The target is a lumazine-binding protein from Alphaproteobacteria, or possibly one domain of it. Its site spans a helix, the loop that follows and neighbouring strands, mixing hydrophobic side chains with acidic ones.

Target sequence: MTTSEHIAALTALVETYVMAMTRGDRPALERIFFGKASEVGHYEGELLWNSRDAFIAMCEDAADAETDPFWAISSVSVQGDIAMLHVENDWAGMRFDDFLTVLLHEGSWRIVSKVYRIR

The binder is a nanobody, which starts as: EVQVVESGGGLVQPGGSLRLSCAASGFDLSSPHVAMGWYRQAPGNQHERVAIIIFGVALFYPDSVKGRFTISRDNAKNTGYLQMNSLKSEDTAVYYCATLIFDTDEDAYRYWGQGTQVTVSS

Structure prediction before any mutation:
């Protein structure tokens, strides 16, 4: 795949990620996150370190069928089969910066880690 | 041992009010590692989300209860609450408190109370 094709695929991944997170869409989140992926950040000074499945459970609890979430990709860095994405998005009434590290595996880009901050 | 126990259910006339309590033990309800919610189940129906707090913020009320129900918590008492106003017959259900606790490395565990009956009848 060319770099241009990778960027298109990564953009589609981000859209899926934001929508699935907002809708609490477990099948979609399981597809785009590796089983061993981590979701890590601070809330009110406390470290939160979640497995993929803990993160998905939180998304299911907060599932919102109506909101069309704001999101934007601030940067993309692609190197062969690895990439890093800076995504800004709204979730649960809060504005996030997410750093997503992703790996191309068996023809699909999948999230290895999410490190976030709440603005 | 992690536990949540509901109380405050009962029989009330339409238009009345009730306040349900969810007493937590074995964990700190004020922790950012805890999400908490109220669910209800009427006979023949599935559980319905009624109110959710994540990160200390009330995030969800379905249209059926919006404006009438309020979720809150009292950190000093380690207790969550559901204030139910302007009650209607369709609010009749068993109400459950449930938590999602991130109290192990990377994992989350869900704990349910035993439920408290709310009956709204003329």
């Amino acid at each position: 795949m060319t770099t241009s094709e990778h960027i298109a695929a990564l953009t589609a991944l981000v859209e899926t990620y934001v929508m699935a997170m907002t809708r609490g869409d477990r099948p979609a989140l399981e597809r785009i996150f590796f089983g061993k992926a981590s979701e890590v950040g601070h809330y009110e000074g406390e470290l939160l370190w979640n497995s993929r499945d803990a993160f998905i459970a939180m998304c299911e609890d907060a599932a919102d069928a109506e909101t069309d979430p704001f999101w934007a990709i601030s940067s993309v860095s692609v190197q062969g089969d690895i990439a890093m994405l800076h995504v800004e998005n709204d979730w649960a009434g809060m504005r996030f910066d997410d750093f997503l590290t992703v790996l191309l595996h068996e023809g699909s880009w999948r999230i290895v880690s999410k490190v976030y901050r709440i603005r | 041992e992690v536990q949540v126990v509901e109380s405050g259910g009962g029989l009330v006339q339409p238009g009345g009010s009730l306040r349900l309590s969810c007493a937590a033990s074995g964990f700190d309800l004020s922790s950012p590692h805890v999400a908490m919610g109220w669910y209800r189940q009427a006979p023949g129906n599935q559980h319905e989300r009624v109110a959710i707090i994540i990160f200390g913020v009330a995030l969800f009320y379905p249209d059926s209860v919006k404006g009438r129900f309020t979720i809150s918590r009292d950190n000093a008492k380690n207790t969550g609450y559901l204030q139910m106003n302007s009650l209607k017959s369709e609010d009749t259900a068993v109400y459950y408190c449930a938590t999602l606790i991130f109290d192990t490395d990377e994992d989350a565990y869900r704990y349910w109370g035993q439920g408290t009956q709310v009956t709204v009848s003329s």

Every structure and binding effect described here is computed, with none measured. Numbering runs sequentially along each chain and follows no antibody scheme. Each mutant is made from, and compared with, the incumbent, meaning the best design so far.

What happens when the binder changes P to H at position 32, D to Y at 107 and A to W at 108?

The mutant is predicted to bind more weakly. In the incumbent, P32 of CDR1 rests against target Y43 and E46. In CDR3, D107 grazes target S51 and A54, while A108 sits against A54. Larger rings may crowd these spots, but the mutant has no reliable pose to confirm it.

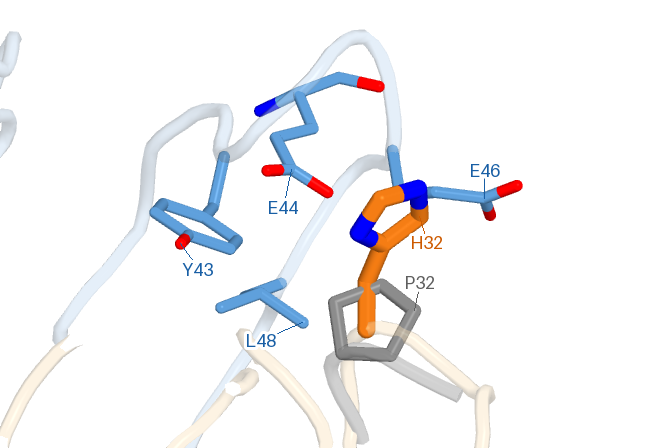
P to H at position 32 is overlaid on the incumbent's pose, with the old side chain gray, the new one orange and target Y43, E44, E46 and L48 blue. These views use one predicted model apiece and draw its polar contacts as dashes; the discussion ignores those that don't recur across predictions.

How does a mutant fare with H to G at position 33, I to V at 54 and F to N at 102?

It underperforms in silico. Binder H33 lies against target L48, I54 of CDR2 against target M58 and A62, and F102 of CDR3 against target N50, A54 and M58. Each replacement is smaller, so lost packing is a plausible cause, although the new contacts are uncertain.

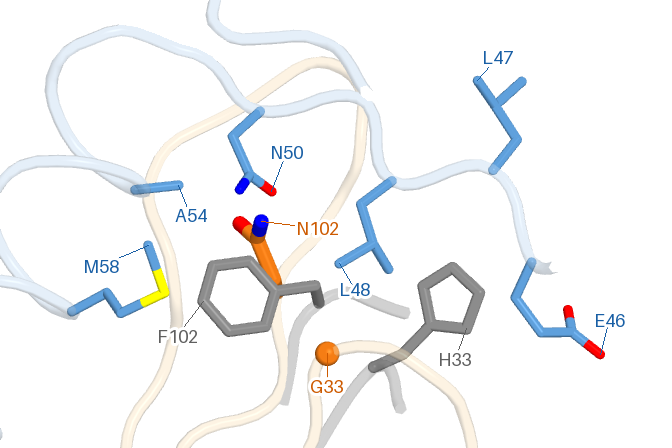
F to N at 102 and H to G at 33 are overlaid on the incumbent's pose near target L48, N50, A54 and M58.

What follows from I to H at position 52, D to L at 107 and R to N at 110?

The combination is predicted to diminish binding. Binder I52 and D107 only brush the target, whereas R110 forms a salt bridge with D61 on the target helix. Asparagine cannot supply that charge, but with no dependable pose and several changes at once, the cause stays open.

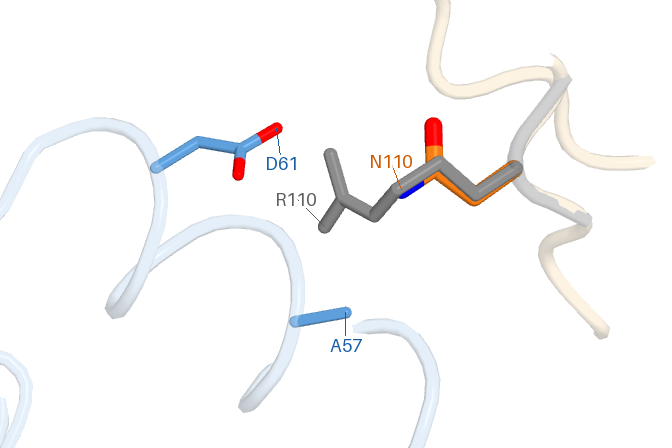
R to N at 110 is superimposed on the incumbent's pose beside target A57 and D61.

What about P to I at position 32, H to W at 33, F to I at 55 and F to R at 102?

This set is predicted to be deleterious. Binder F55, in CDR2, nestles among target Y43, L48, M58 and M94, and its backbone hydrogen-bonds to Y43. The mutant cannot be placed with confidence. Removing both phenylalanine rings and bringing a charge near target M58 probably suits this hydrophobic surface poorly.

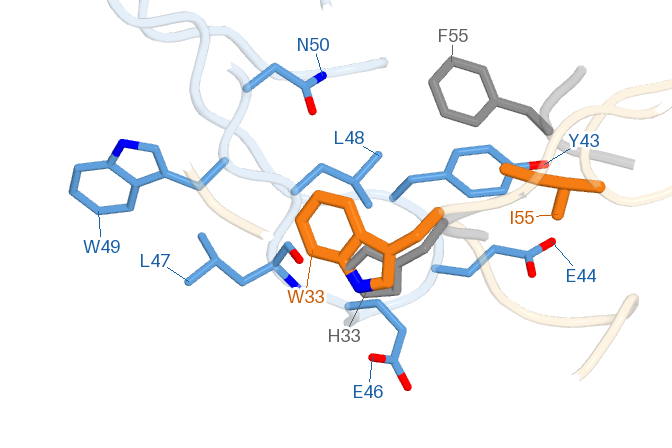
F to I at 55 and H to W at 33 are overlaid on the incumbent's pose near target Y43, E46 and L48.

How does binding respond to F to M at position 55, G to Y at 56 and E to L at 106?

Weaker binding is predicted, with no trustworthy pose. Binder E106 hydrogen-bonds to target W49 and, through its backbone, to target S51. Leucine keeps the backbone groups but has no polar side chain. Methionine may also pack less well than a ring, and tyrosine adds bulk where binder G56 just skims target Y43.

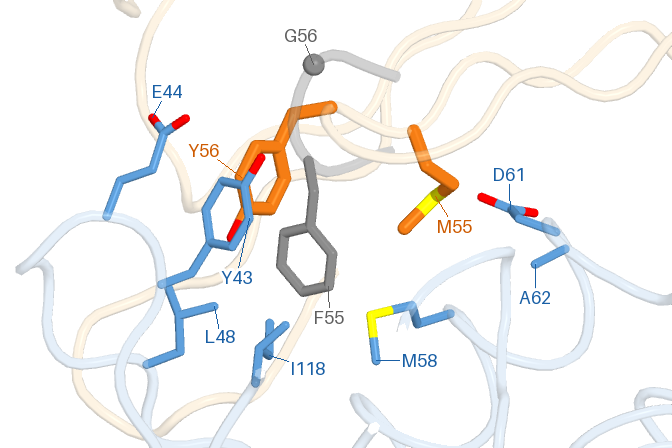
F to M at 55 and G to Y at 56 are set on the incumbent's pose near target Y43, L48 and M58.

What is the effect of L to D at position 100, D to F at 107 and R to H at 110?

The mutant underperforms in silico, and its placement is uncertain. Binder L100 leans on target A57, close to the salt bridge between binder R110 and target D61. Adding an acid while exchanging arginine for a mostly neutral histidine could make this acidic helix a poorer partner.

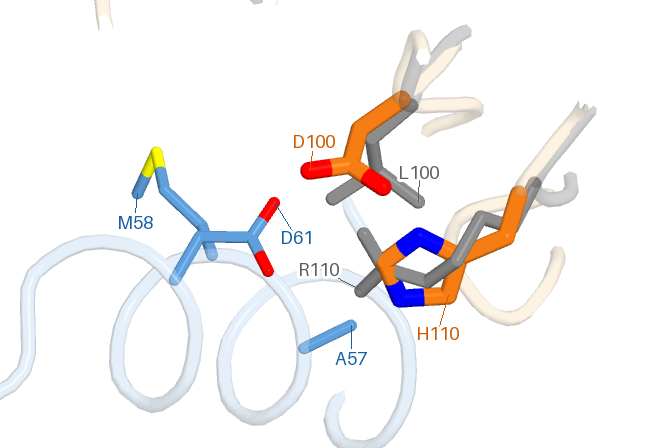
L to D at 100 and R to H at 110 are overlaid on the incumbent's pose by target A57, M58 and D61.

What comes of P to G at position 32, G to D at 56, F to W at 60 and L to I at 100?

Together they are predicted to diminish binding. Glycine removes the proline ring that meets target Y43 and E46, and may loosen CDR1. Binder G56 and F60 make only glancing contacts, and isoleucine reshapes the side chain facing target A57. No reliable pose emerges to separate these effects.

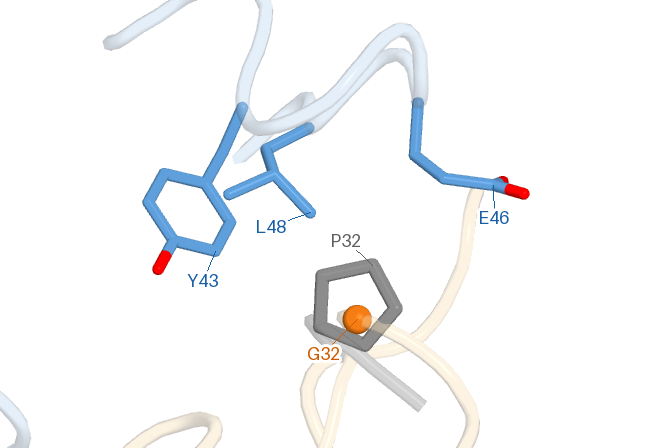
P to G at 32 is superimposed on the incumbent's pose beside target Y43, E46 and L48.

What does R to N at position 110 do alone?

It is predicted to be about neutral, and the starting design remains the incumbent. The modelled pose changes, however. The salt bridge to target D61 is gone, and binder N110 hydrogen-bonds to the backbone of target I73, packs against target S74 and pairs with its backbone. The tie therefore does not show that arginine is dispensable in the original pose.

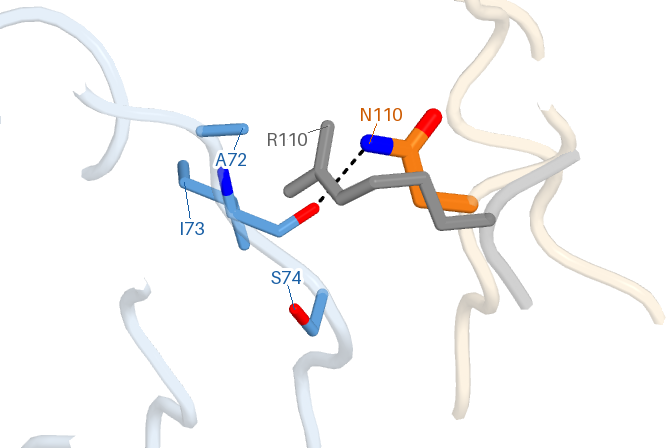
R to N at 110 appears near target A72, I73 and S74, with the old binder laid onto the new pose.

How does the design fare with F to L at position 55, E to R at 106 and D to I at 107?

It is predicted to bind more weakly. Leucine offers less surface to the hydrophobic patch around target Y43, while arginine reverses the charge of the side chain that bonds to target W49. Either might matter, but the mutant's contacts are unresolved.

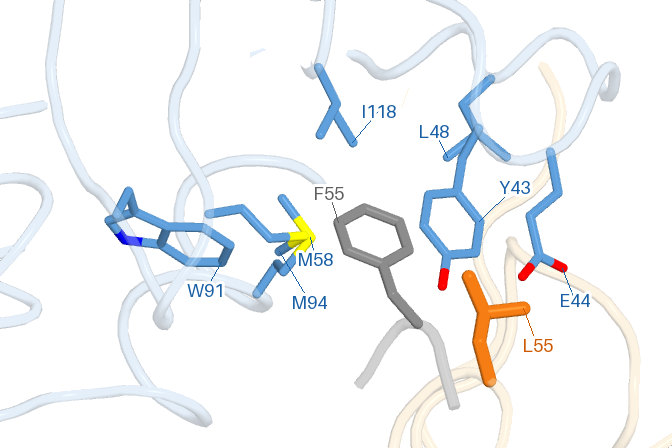
F to L at 55 is overlaid on the incumbent's pose among target Y43, L48, M58 and M94.

What happens with I to Y at position 54, L to Y at 100 and E to W at 106?

These mutations are predicted to be deleterious as a group. Binder I54 and L100 already lie against the target helix, and E106 against target W49 and S51. No convincing pose is found, perhaps because these places lack room for large aromatic rings.

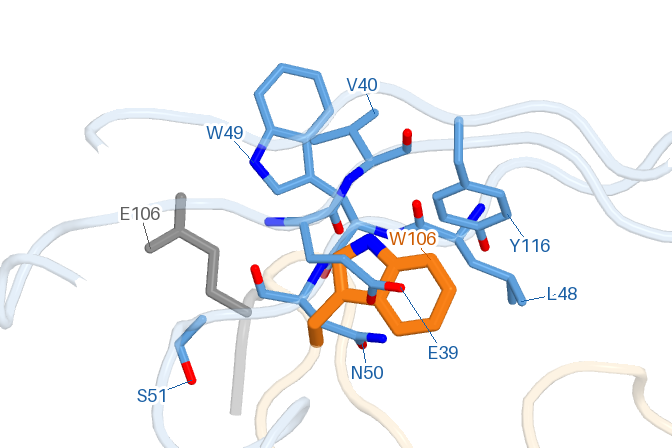
E to W at 106 is set on the incumbent's pose near target W49, N50 and S51.

And with I to L at position 54, L to A at 59 and F to L at 102?

This mutant underperforms in silico and is set aside. Binder L59 hardly reaches target A62, whereas I54 and F102 both press on target M58. The replacements stay hydrophobic, so altered shape or lost bulk may be responsible, though the new arrangement is uncertain.

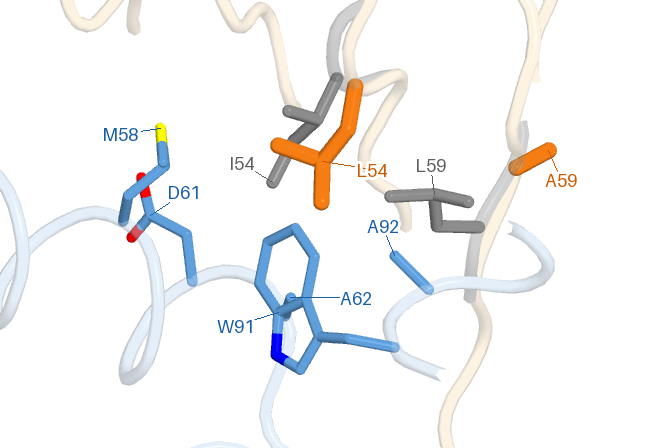
I to L at 54 and L to A at 59 are shown with target M58, D61, A62, W91 and A92.

What results from H to R at position 33, F to W at 55 and T to D at 104?

The mutant is predicted to bind more tightly and becomes the incumbent. Binder R33 exchanges histidine's packing against target L48 for a salt bridge with target E46. Binder W55 keeps the backbone hydrogen bond to target Y43 and the packing with Y43, L48 and M94, leaving M58 but reaching F96 and I118. Position 104 has no steady contact before or after, while binder E106 gains packing with target N50. Charge pairing and a broader ring are likely contributors, though neither is tested alone.

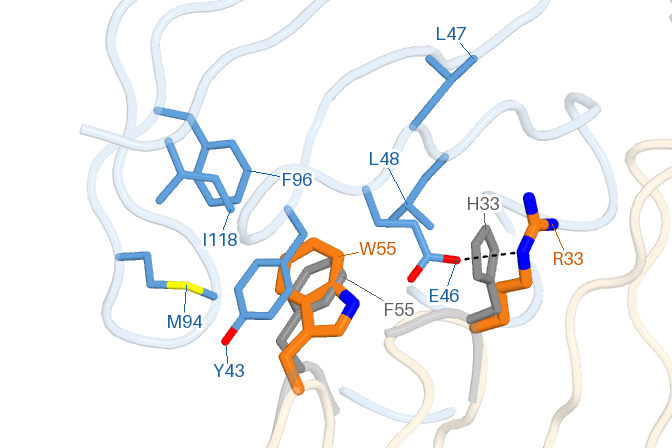
F to W at 55 and H to R at 33 are shown with target Y43, E46, L48, M94, F96 and I118.

What does D to G at position 105 do?

It is predicted to boost binding and is carried forward. The aspartate has no lasting target contact, but glycine forms a backbone-to-backbone hydrogen bond with target W49. Its flexibility may let CDR3 settle against that strand. Binder R49 gains a hydrogen bond to the backbone of target E60, and binder D107 gains one to target S51 while nearing the like-charged target D53. Meanwhile, binder E106 loses its contacts with target W49 and N50.

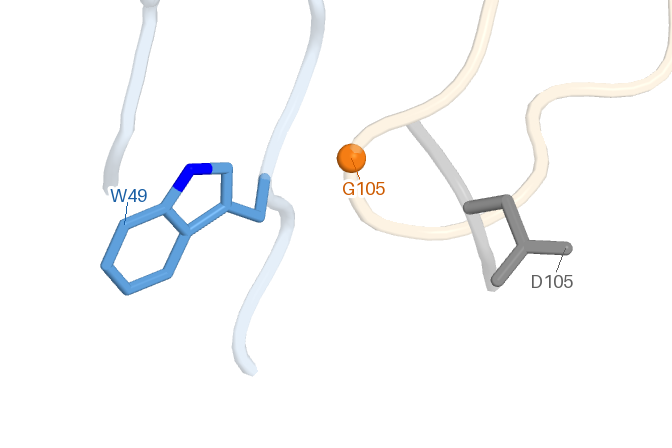
D to G at 105 is shown beside target W49.

How does a mutant fare with A to L at position 35, I to L at 54, A to Y at 58 and D to P at 107?

It outperforms the incumbent in silico and replaces it. Binder L35 packs against target D61, which alanine scarcely reaches, and binder L54 keeps target M58 while adding W91. Binder Y58, at a position previously without steady contact, hydrogen-bonds to the backbone of target A62 and lies against A62 and A92. Binder P107 gives up the hydrogen bond to target S51 but removes an acid near target D53.

Fuller packing and less repulsion may outweigh the losses elsewhere: binder R49 releases target E60, and binder I52 and L59 stop packing against target D61 and A92, respectively. Leucine at 54 also appears in an earlier mutant that underperforms, a reminder that credit belongs to the set.

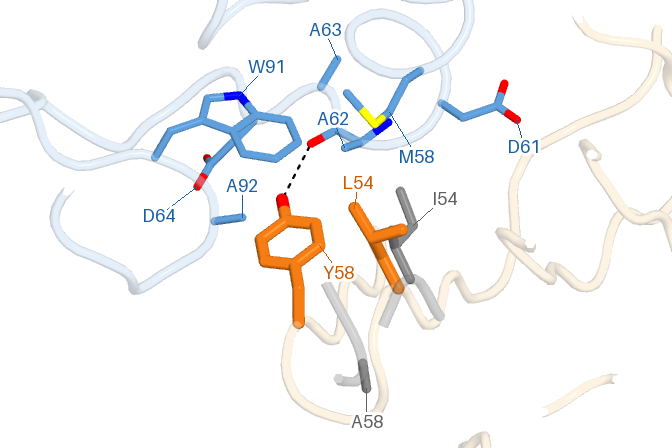
I to L at 54 and A to Y at 58 are shown with target M58, A62, W91 and A92.

What follows from W to F at position 55, F to S at 102, D to R at 104 and R to N at 110?

The mutant is predicted to bind far more weakly, with no reliable pose. In the incumbent, binder D104 now rests on target W49 and hydrogen-bonds to its backbone. Reversing that charge, shrinking the side chains at 55 and 102 and removing the salt bridge to target D61 probably undermines several parts of the interface at once.

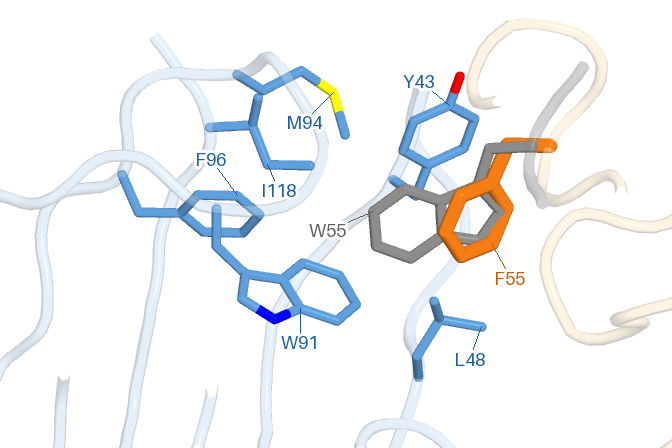
W to F at 55 is overlaid on the incumbent's pose among target Y43, W91, M94, F96 and I118.

What about W to Y at position 55, Y to A at 58, F to N at 60 and F to Q at 102?

This combination is predicted to be strongly deleterious. Binder W55 spans target Y43, W91, M94, F96 and I118, binder Y58 covers target A62 and A92, and binder F102 meets target A54 and M58. Binder F60 only grazes target A63. Smaller or more polar replacements plausibly strip away packing, although the mutant's own contacts cannot be established.

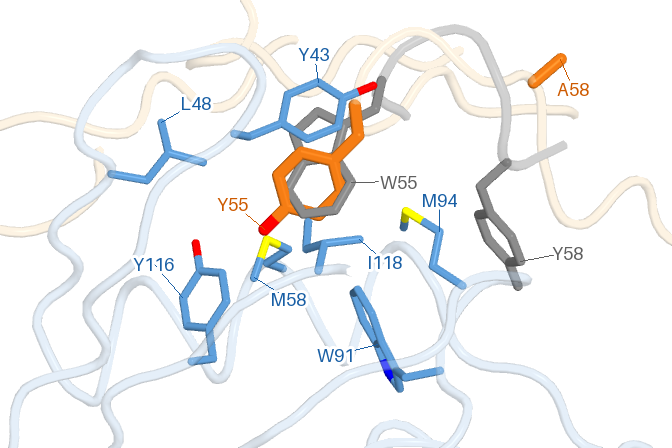
W to Y at 55 and Y to A at 58 are shown with target Y43, M58, W91, M94 and I118.

The best design overall carries R33, L35, L54, W55, Y58, D104, G105 and P107. It has a confidently modelled interface and is predicted to bind far more tightly than the starting nanobody.

Its sequence is: EVQVVESGGGLVQPGGSLRLSCAASGFDLSSPRVLMGWYRQAPGNQHERVAIILWGVYLFYPDSVKGRFTISRDNAKNTGYLQMNSLKSEDTAVYYCATLIFDDGEPAYRYWGQGTQVTVSS

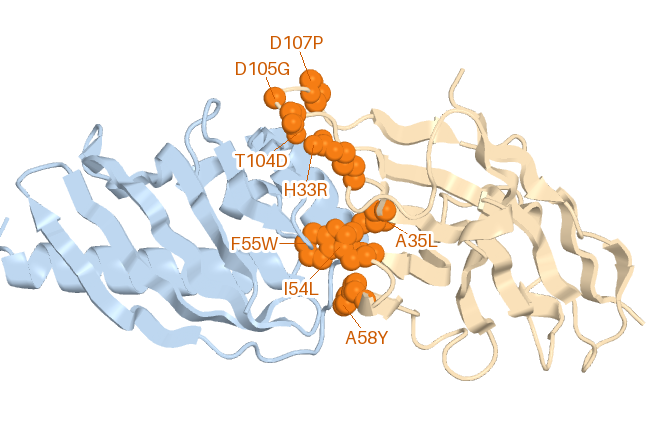
The final complex shows the target in pale blue and the binder in pale orange, with side chains that differ from the start as orange spheres.

For this target, the predictions favor a hydrophobic core supplied largely by CDR2: tryptophan at 55 against target Y43, W91, M94, F96 and I118, leucine at 54 against target M58 and W91, and tyrosine at 58 by target A62. Binder L35, L100, F102 and a small A108 cover the helix, while binder P32 rests on target Y43 and E46.

Around that core, they favor arginines at 33 and 110 facing target E46 and D61, with framework R49 bonding to the target backbone. In CDR3, D104 and G105 engage target W49, and an uncharged residue at 107 avoids repelling target D53. Only the glycine's predicted benefit is isolated, so the other mutations are best treated as sets. The predictions argue against combinations that shrink the aromatic side chains at 55 and 102 or make them polar, put an acid beside the acidic helix, or force large rings into positions 100, 106 and 108.